# An antibody Fv against ribosomal protein bL9

The target's only tryptophan sat on a strand, offering a broad aromatic face in a largely charged site. Beside it lay a basic helix and a loop bearing a methionine and paired glutamates. The protein was bacterial large ribosomal subunit protein bL9, or possibly one domain of it. Every structure and outcome here was computed, and none was measured at the bench.

Target: MKVILLKDVKGLGKKDDVVNASDGYARNYLIPRGLGVEATESSIRQLKEKKRMEEEKKAREKKEAQDLAQRLNSTGVVIKVKAGNDKIFGSVTSKEIAEKLKEQHGIDVDKRKIMLEEPIKYLGTFYVDVWLYPEVTAKLKVVIEGE

Starting Fv: VH: QVQLQQSDAELVKPGASVKISCKASGYTFTGRAMHWVKQKPEQGLEWIGYINTERGSTKYNEKFKGKATLTADKSSSTAYMQLNSLTSEDSAVYFCKMGRIQYWGQGTTLTVSS VL: DIVMTQSQKFMSTSLGNRVSVTCKASQNVDYELAWFQQKPGQSPKTLIYSAELRGSGVPDRFTGSGSGTDFTLTINNVQSEDLAEYFCQQSESSPRTFGGGTKLEIK

Predicted starting complex, target first:
């Protein structure tokens, strides 16, 4: 009989696969243990709807990330620090950039998603990539000014 | 689309110098680090260093100080690595890599042979 | 220098299986770990940044996990095009260092 797997089953398939199993194996092992359900037109339709809803959720999340990227691309953060000549005292890290994004624009971004190569040690304008979602990266303007 | 195009393979004699180029396109070159990586068969990957494409500042793996010199030309969006005093130990494939983004150049094979 | 150890030099699997490639740092590297895929005769491709963030064009069957010293690249539903060598690299400390690589073979 055809069975929709509810979990990975070694040697048979992965979660959500529709597999062929002997009637005995399905009825006496897979189904009673919650490892699968009989693949009927109704259960196959439910599986397709679940997959459709998952794809719609991913599309929505990606769209939200794209909107945030557009906002970040047009936004900048200004960080004022003590400096001598062009070199600052200390450095500016992803942590400070994340804090200024929240402080100045109310945008929450995990500091590890701010793709800074090295701490910034100079005054000036820098552009830093921000990872938001697979395939979605923003370019954030970071302005380091003297106090 | 982002592309890093490296210069052609080189066959050179011991004691010579070579300059490998890496041209960026489809991507903002300035304000990012250009990294260089050495790969020898059987020995894996070694990080050589990077250049900041905005300020020209460099950071080197100590092992490659004096061997490699990194430069960049903002107007042509091209980074360069010069390797000096070549020996057979310098025979390898050399890659450029733009920042922490996934883009790598295609590699430049250097063969140092007497 | 921070030594990156990939204890499994070779792994063999079948299509559709799940595999895990491990990488251990000699010191805490926080989240500053990347995974690369290199197919024969090609340049490396970045799969994962910051331990868990997938790169552009990377299928979601590739996932990264871990922090500190112990890191894992998991490949679900292995495909024939996954035949490659996989390297980790830390970028927390200079010099940036790579693992020795893990070659994945598909039966």
């Amino acid at each position: 009989m055809k069975v929709i797997l509810l979990k990975d089953v070694k040697g048979l398939g992965k979660k959500d696969d529709v597999v062929n199993a002997s009637d005995g194996y399905a009825r006496n092992y897979l189904i009673p243990r919650g490892l699968g359900v009989e693949a009927t037109e109704s259960s196959i339709r439910q599986l397709k709807e679940k997959k459709r809803m998952e794809e719609e959720k991913k599309a929505r999340e990606k769209k939200e990330a794209q909107d945030l990227a557009q906002r970040l691309n047009s936004t900048g953060v200004v960080i004022k620090v003590k400096a001598g000549n062009d070199k600052i005292f200390g450095s500016v890290t992803s942590k400070e950039i994340a804090e200024k994004l929240k402080e100045q624009h109310g945008i929450d971004v995990d500091k590890r998603k701010i793709m800074l190569e090295e701490p910034i040690k100079y005054l000036g304008t820098f552009y830093v990539d921000v990872w938001l979602y697979p395939e979605v990266t923003a370019k954030l303007k970071v302005v380091i000014e003297g106090e | 689309q982002v592309q890093l195009q490296q210069s052609d393979a080189e066959l050179v004699k011991p004691g010579a110098s070579v300059k490998i180029s890496c041209k960026a396109s489809g991507y903002t070159f300035t304000g990012r680090a250009m990294h260089w990586v050495k790969q020898k068969p059987e020995q894996g990957l070694e990080w050589i260093g990077y250049i900041n494409t905005e300020r020209g500042s460099t950071k080197y793996n100590e092992k490659f100080k004096g061997k490699a010199t990194l430069t960049a030309d903002k107007s042509s969006s091209t980074a360069y690595m010069q390797l000096n005093s070549l020996t057979s130990e310098d025979s390898a494939v050399y890659f450029c890599k733009m920042g922490r983004i996934q883009y790598w150049g295609q590699g430049t094979t250097l063969t140092v042979s007497s | 220098d921070i030594v990156m150890t990939q204890s499994q030099k070779f792994m063999s699997t079948s299509l559709g299986n799940r595999v895990s490639v491990t990488c251990k740092a000699s010191q805490n590297v926080d989240y500053e770990l990347a995974w690369f895929q290199q197919k024969p005769g090609q340049s490396p491709k970045t799969l994962i940044y910051s331990a868990e963030l997938r790169g552009s064009g990377v299928p979601d069957r590739f996932t990264g996990s871990g922090s500190g010293t112990d890191f894992t690249l998991t490949i679900n539903n292995v495909q024939s095009e996954d035949l490659a060598e996989y390297f980790c690299q830390q970028s927390e400390s200079s010099p940036r260092t790579f693992g020795g690589g893990t070659k994945l073979e598909i039966k």

H: and L: mark the binder's heavy and light chains, and unprefixed residues belong to the target. Numbering runs sequentially along each chain, not by an antibody scheme. Each step was made on the running best and compared with it.

## CDR-L2 at the basic helix, and the heavy-chain loops

Step 1 combined H:G99S with L:S50D. H:G99 had grazed E117, while L:S50 had hydrogen-bonded to the backbone of R112. The pair was predicted to impair binding severely, and no reliable pose emerged. A carboxylate cannot donate a hydrogen bond as serine does, though this step alone could not assign blame.

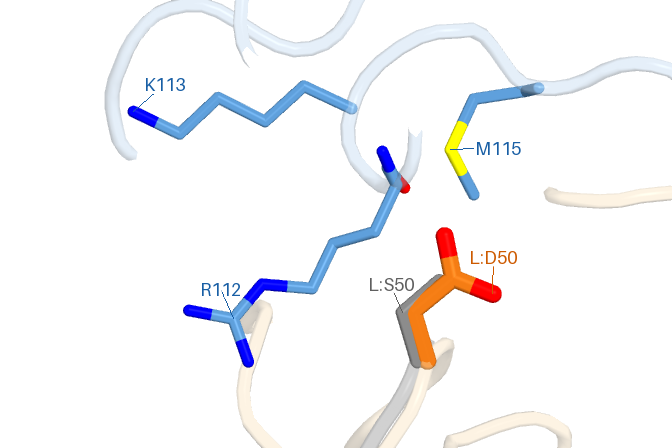
L:S50D near R112, K113 and M115, with the old side chain gray, the new one orange and target residues blue. Dashes in these pictures mark polar contacts in a single prediction; the text counts only contacts that most of the models share.

Step 2 paired L:S50D with L:S56R, replacing the R112 backbone partner and a serine that brushed E135. This was expected to be a far weaker binder, again without a trustworthy pose. Both new charges looked complementary to the target, but apparently that was not enough.

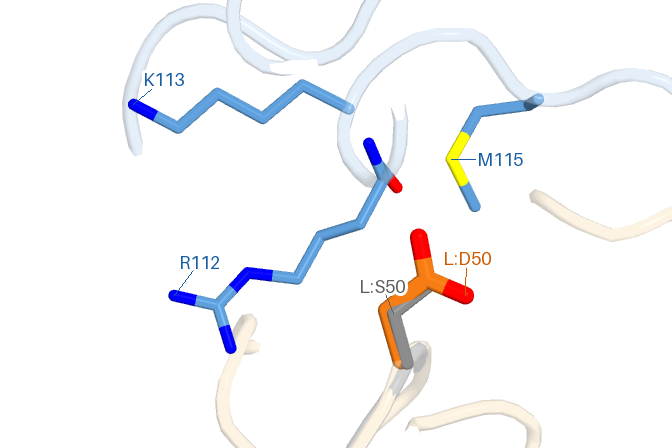
L:S50D beside R112, K113 and M115.

In step 3, H:I101K replaced a CDR-H3 isoleucine lying against D129. Predicted binding was essentially unchanged. The lysine formed a salt bridge with D129 while H:R100 stopped packing against E117, so gain and loss may have cancelled.

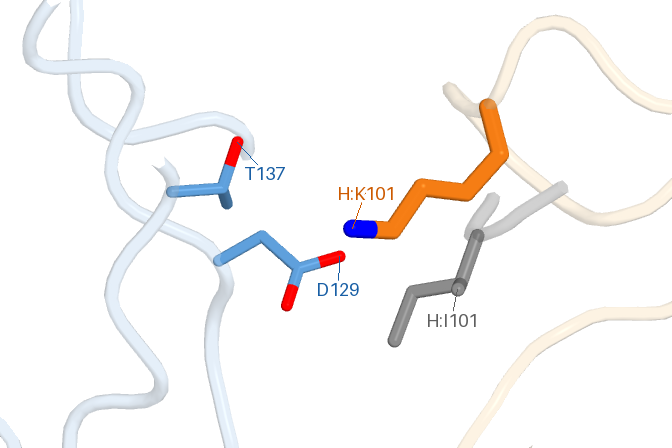
H:I101K with D129 and T137.

Step 4 introduced H:G31D, at a glycine skimming Y127, and L:S50E, at the serine bonded to R112. The result was computed to be strongly unfavorable, and the complex could not be placed with confidence. An acid at L:50 was the recurring feature, perhaps poorly accommodated so near the target backbone and L:E52.

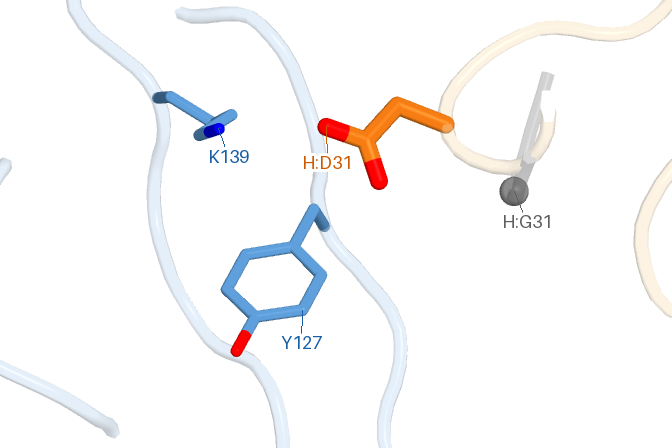
H:G31D near Y127 and K139.

Step 5 made H:G99S alone, at the glycine just reaching E117. It was computed to be neutral. The serine hydrogen-bonded to E117, and H:R100 traded its backbone-mediated bonds and E117 packing for a salt bridge to E117 and contact with D129. This pointed to L:S50D as the likely problem in step 1. The starting design remained the running best.

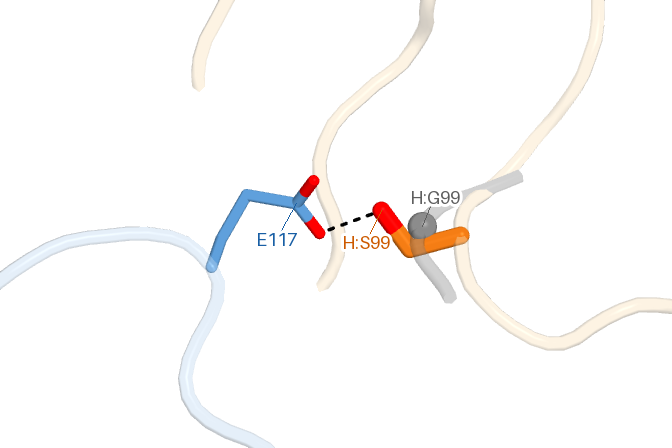
H:G99S beside E117.

## Around the glutamate loop and its flanks

Step 6, L:R96D, reversed the charge of a CDR-L3 arginine that had salt-bridged E117 and E118 and bonded to the E117 backbone. It was predicted to weaken binding. The aspartate made no lasting target contact, as one might expect of a short acid facing an acidic loop.

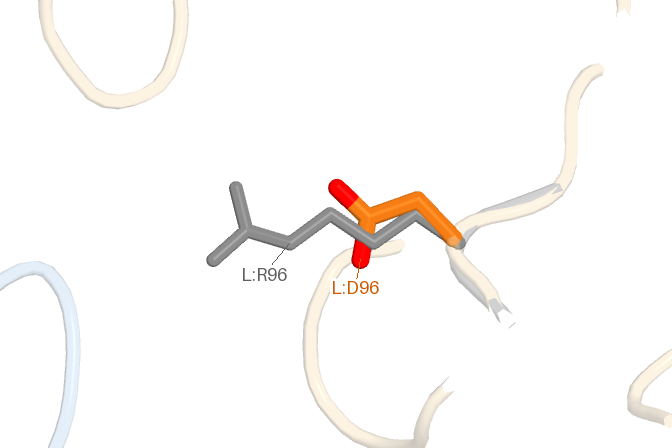
L:R96D, with no target residue close enough to be drawn.

Step 7 made H:A33K in CDR-H1, where alanine had rested against E117. The change was computed to be unfavorable. Lysine packed against both glutamates and salt-bridged E118, but H:Y50 and H:K59 lost E118, and L:R96 lost its bond to the E117 backbone. The added cation seemed to compete with partners already in place.

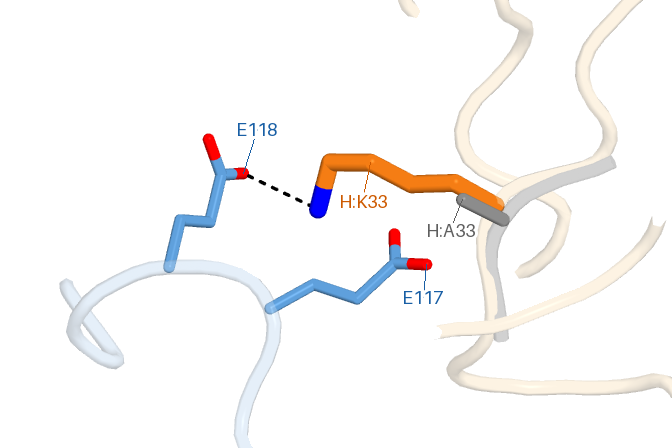
H:A33K with E117 and E118.

Step 8 joined L:Y31F, at a tyrosine leaning on R112, with L:G55N, at a glycine marginally near E135. Together they were predicted to diminish binding. Phenylalanine still lay against R112, as L:E52 now did too, and the asparagine found no consistent partner. These contacts did not explain the decline.

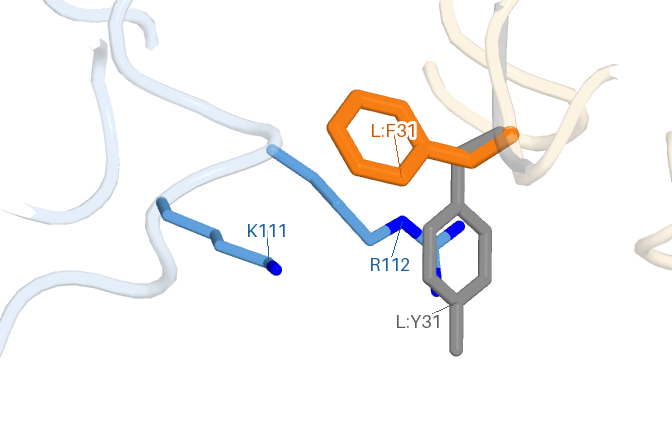
L:Y31F beside K111 and R112.

Step 9 brought H:R100F and L:S56V. The arginine had packed against M115 and E117 and hydrogen-bonded to the L116 backbone and, through its own backbone, to E117; the serine had only brushed E135. The variant was expected to be a weaker binder and gave no dependable pose. A bulky ring may have fitted CDR-H3 poorly, but the valine could also have contributed.

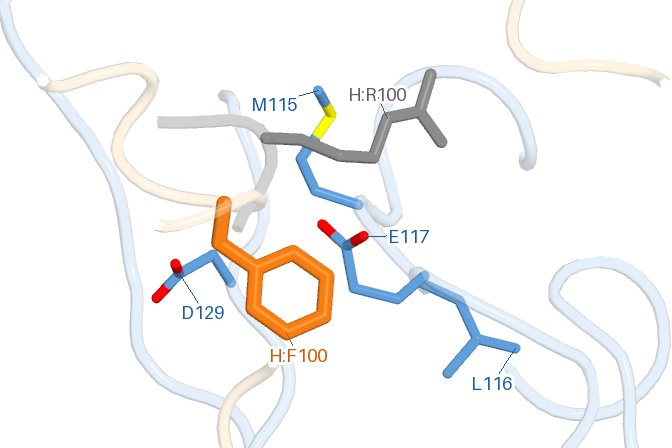
H:R100F among M115, L116, E117 and D129.

In step 10, H:H35I and L:S50T replaced residues hydrogen-bonded to E117 and the R112 backbone, respectively. Predicted binding held about level. Isoleucine scarcely reached E117, threonine packed against R112, and H:K59 lost its E118 salt bridge. Neither original hydrogen bond looked essential, so the trouble with acids at L:50 probably went beyond a missing bond.

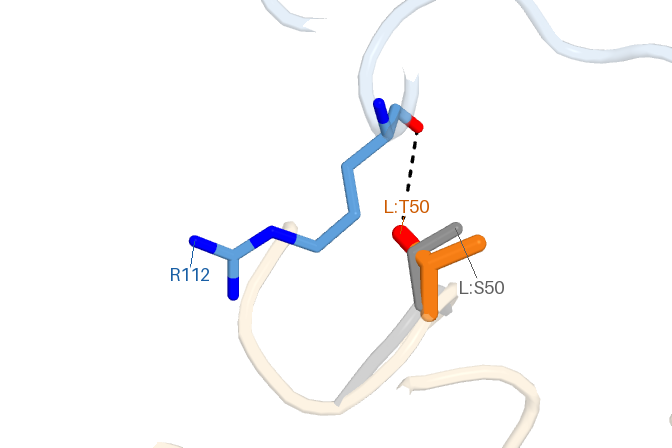
L:S50T against R112.

Step 11 combined H:H35W, at the histidine bonded to E117, with H:R55Q, at a CDR-H2 arginine bonded to the L123 backbone. The pair was computed to make little difference. Tryptophan kept a hydrogen bond to E117 and added packing, possibly offsetting the glutamine's lack of a stable contact. None of these changes was carried forward.

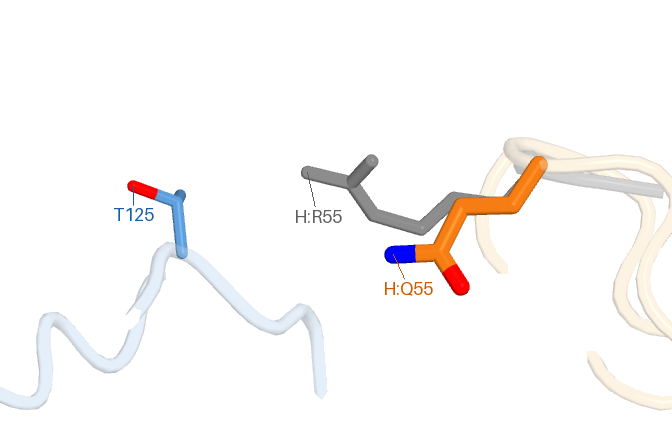
H:R55Q near T125.

## CDR-H3 and its neighbors along the strand

Step 12 made H:Y27R and H:I101K on residues that both met D129, the tyrosine lightly and the isoleucine by packing. This was predicted to weaken binding sharply, and no convincing pose was found. Since H:I101K alone had been neutral, suspicion fell on H:Y27R or the combination, perhaps through crowding positive charge near H:R32.

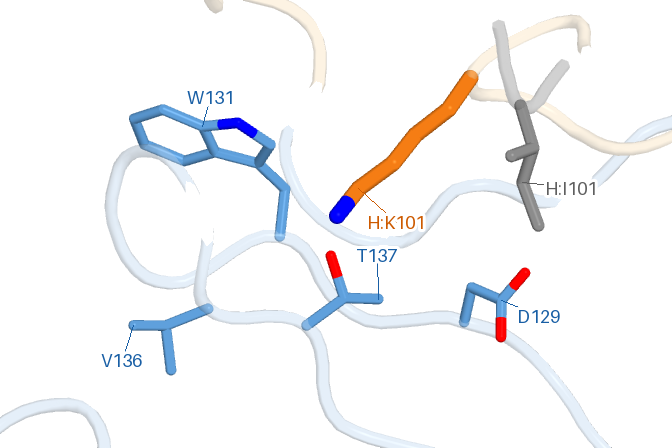
H:I101K with D129, W131, V136 and T137.

Step 13 paired H:A33Y, at the alanine against E117, with H:R100P, at the arginine spanning M115 to E117. The pair was predicted to improve binding and became the running best. Tyrosine lay across E117 and E118, while proline packed against M115 and D129 without the arginine's hydrogen bonds. Tyrosine may have covered the glutamates without competing as lysine had, and compact proline may have steadied CDR-H3 in a way phenylalanine could not. Neither change was tested alone, so the credit stayed shared.

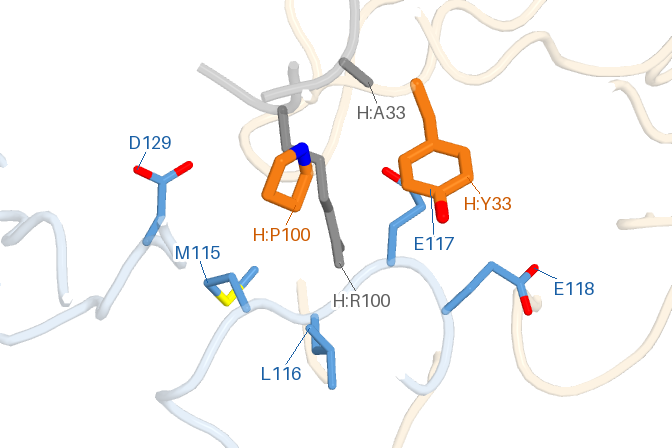
H:R100P and H:A33Y with M115, L116, E117, E118 and D129.

On that background, step 14 made H:I101T and L:L53F. The isoleucine had packed against D129, and the leucine against K113 and W131. The changes were predicted to impair binding and were dropped. Threonine only skimmed M115 and D129, whereas phenylalanine kept the leucine's partners and added R112. Lost bulk at H:101 was a plausible cause, though an awkward fit of the ring was not excluded.

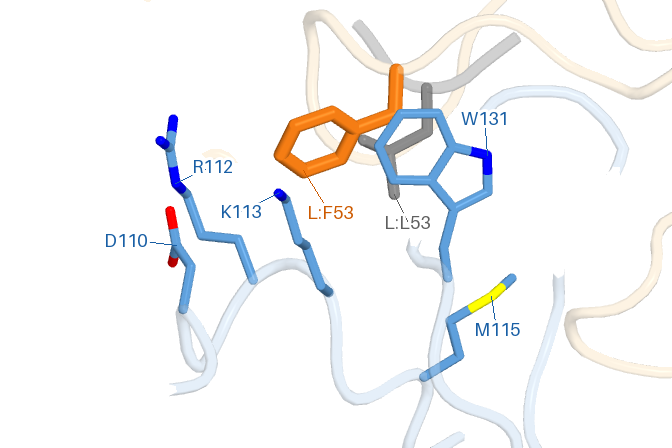
L:L53F among D110, R112, K113, M115 and W131.

Step 15 changed the same isoleucine against D129, this time by H:I101L alone. It was predicted to boost binding, and the running best took it up. Leucine packed against M115 instead. Branching one carbon farther out probably let it reach the methionine, a better partner for hydrocarbon than a carboxylate.

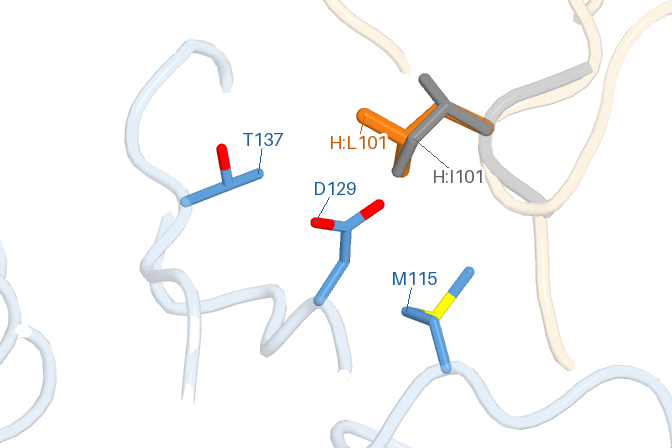
H:I101L with M115, D129 and T137.

## CDR-H2 and the base of CDR-H3

Step 16 combined H:E54Q, at a glutamate with no regular target partner, and H:G99A, at the glycine grazing E117. The outcome was computed to be neutral, and neither was kept. Glutamine brushed T125 and F126, and alanine packed against E117, but H:P100 lost contact with E117 and L:S50 lost its R112 backbone bond. Contacts seemed to have been merely redistributed.

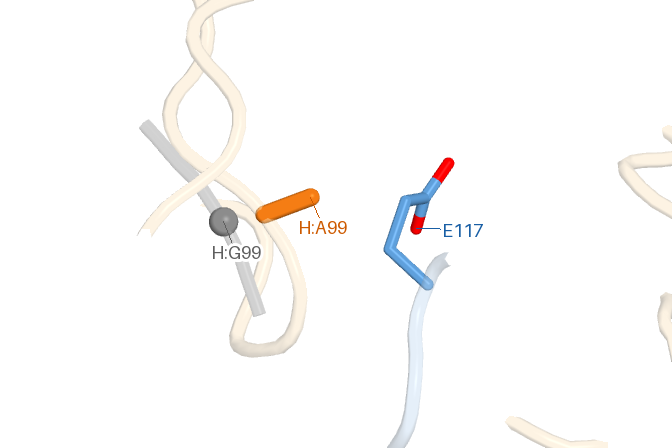
H:G99A beside E117.

Step 17 isolated H:E54Q, at that same unengaged glutamate. Predicted binding stayed much the same, and so did the running best. Glutamine also lacked a persistent contact, suggesting that charge here mattered little.

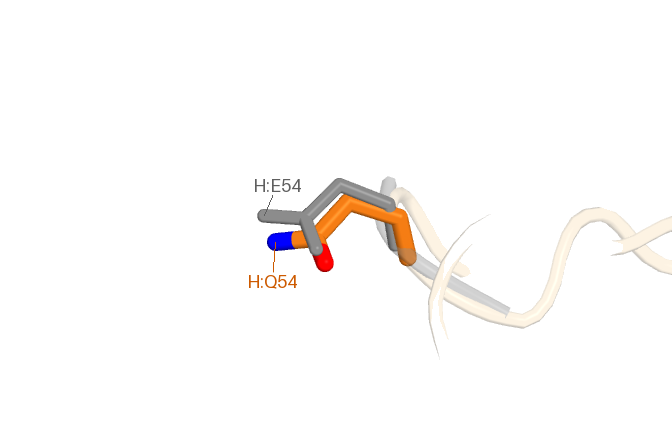
H:E54Q, with no target residue near enough to be drawn.

## The assembled interface

The best design overall came from step 15 and carried H:A33Y, H:R100P and H:I101L. It was expected to be a far stronger binder than the start, although its modelled interface was only moderately confident.

Final Fv: VH: QVQLQQSDAELVKPGASVKISCKASGYTFTGRYMHWVKQKPEQGLEWIGYINTERGSTKYNEKFKGKATLTADKSSSTAYMQLNSLTSEDSAVYFCKMGPLQYWGQGTTLTVSS VL: DIVMTQSQKFMSTSLGNRVSVTCKASQNVDYELAWFQQKPGQSPKTLIYSAELRGSGVPDRFTGSGSGTDFTLTINNVQSEDLAEYFCQQSESSPRTFGGGTKLEIK

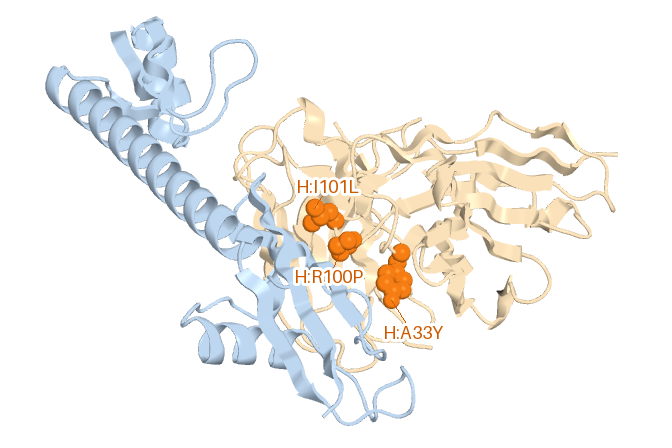
The whole final complex, with the target pale blue, the binder pale orange and side chains differing from the start as orange spheres.

The predictions favored a mixed surround for E117 and E118: cations at L:R96 and H:K59, aromatic cover from H:Y33 and H:Y50, and a hydrogen bond from H:H35. At M115 they favored compact nonpolar packing from H:P100 and H:L101, with the support for proline and H:Y33 coming only as a pair. D129 took polar partners, H:R32 and H:Y27.

On the light chain, L:Y49 and L:L53 covered W131, while L:Y31, L:E52 and a small hydroxyl side chain at L:50 met R112. Positions H:35, H:54 and H:99 appeared tolerant of the replacements tried.

The predictions argued against an acid at L:96, lysine at H:33 and, from paired changes only, acids at L:50 and arginine at H:27. No added charge brought a predicted gain, even when it formed a salt bridge. What they favored was keeping the charge pairs around the glutamates and fitting uncharged side chains between them and M115.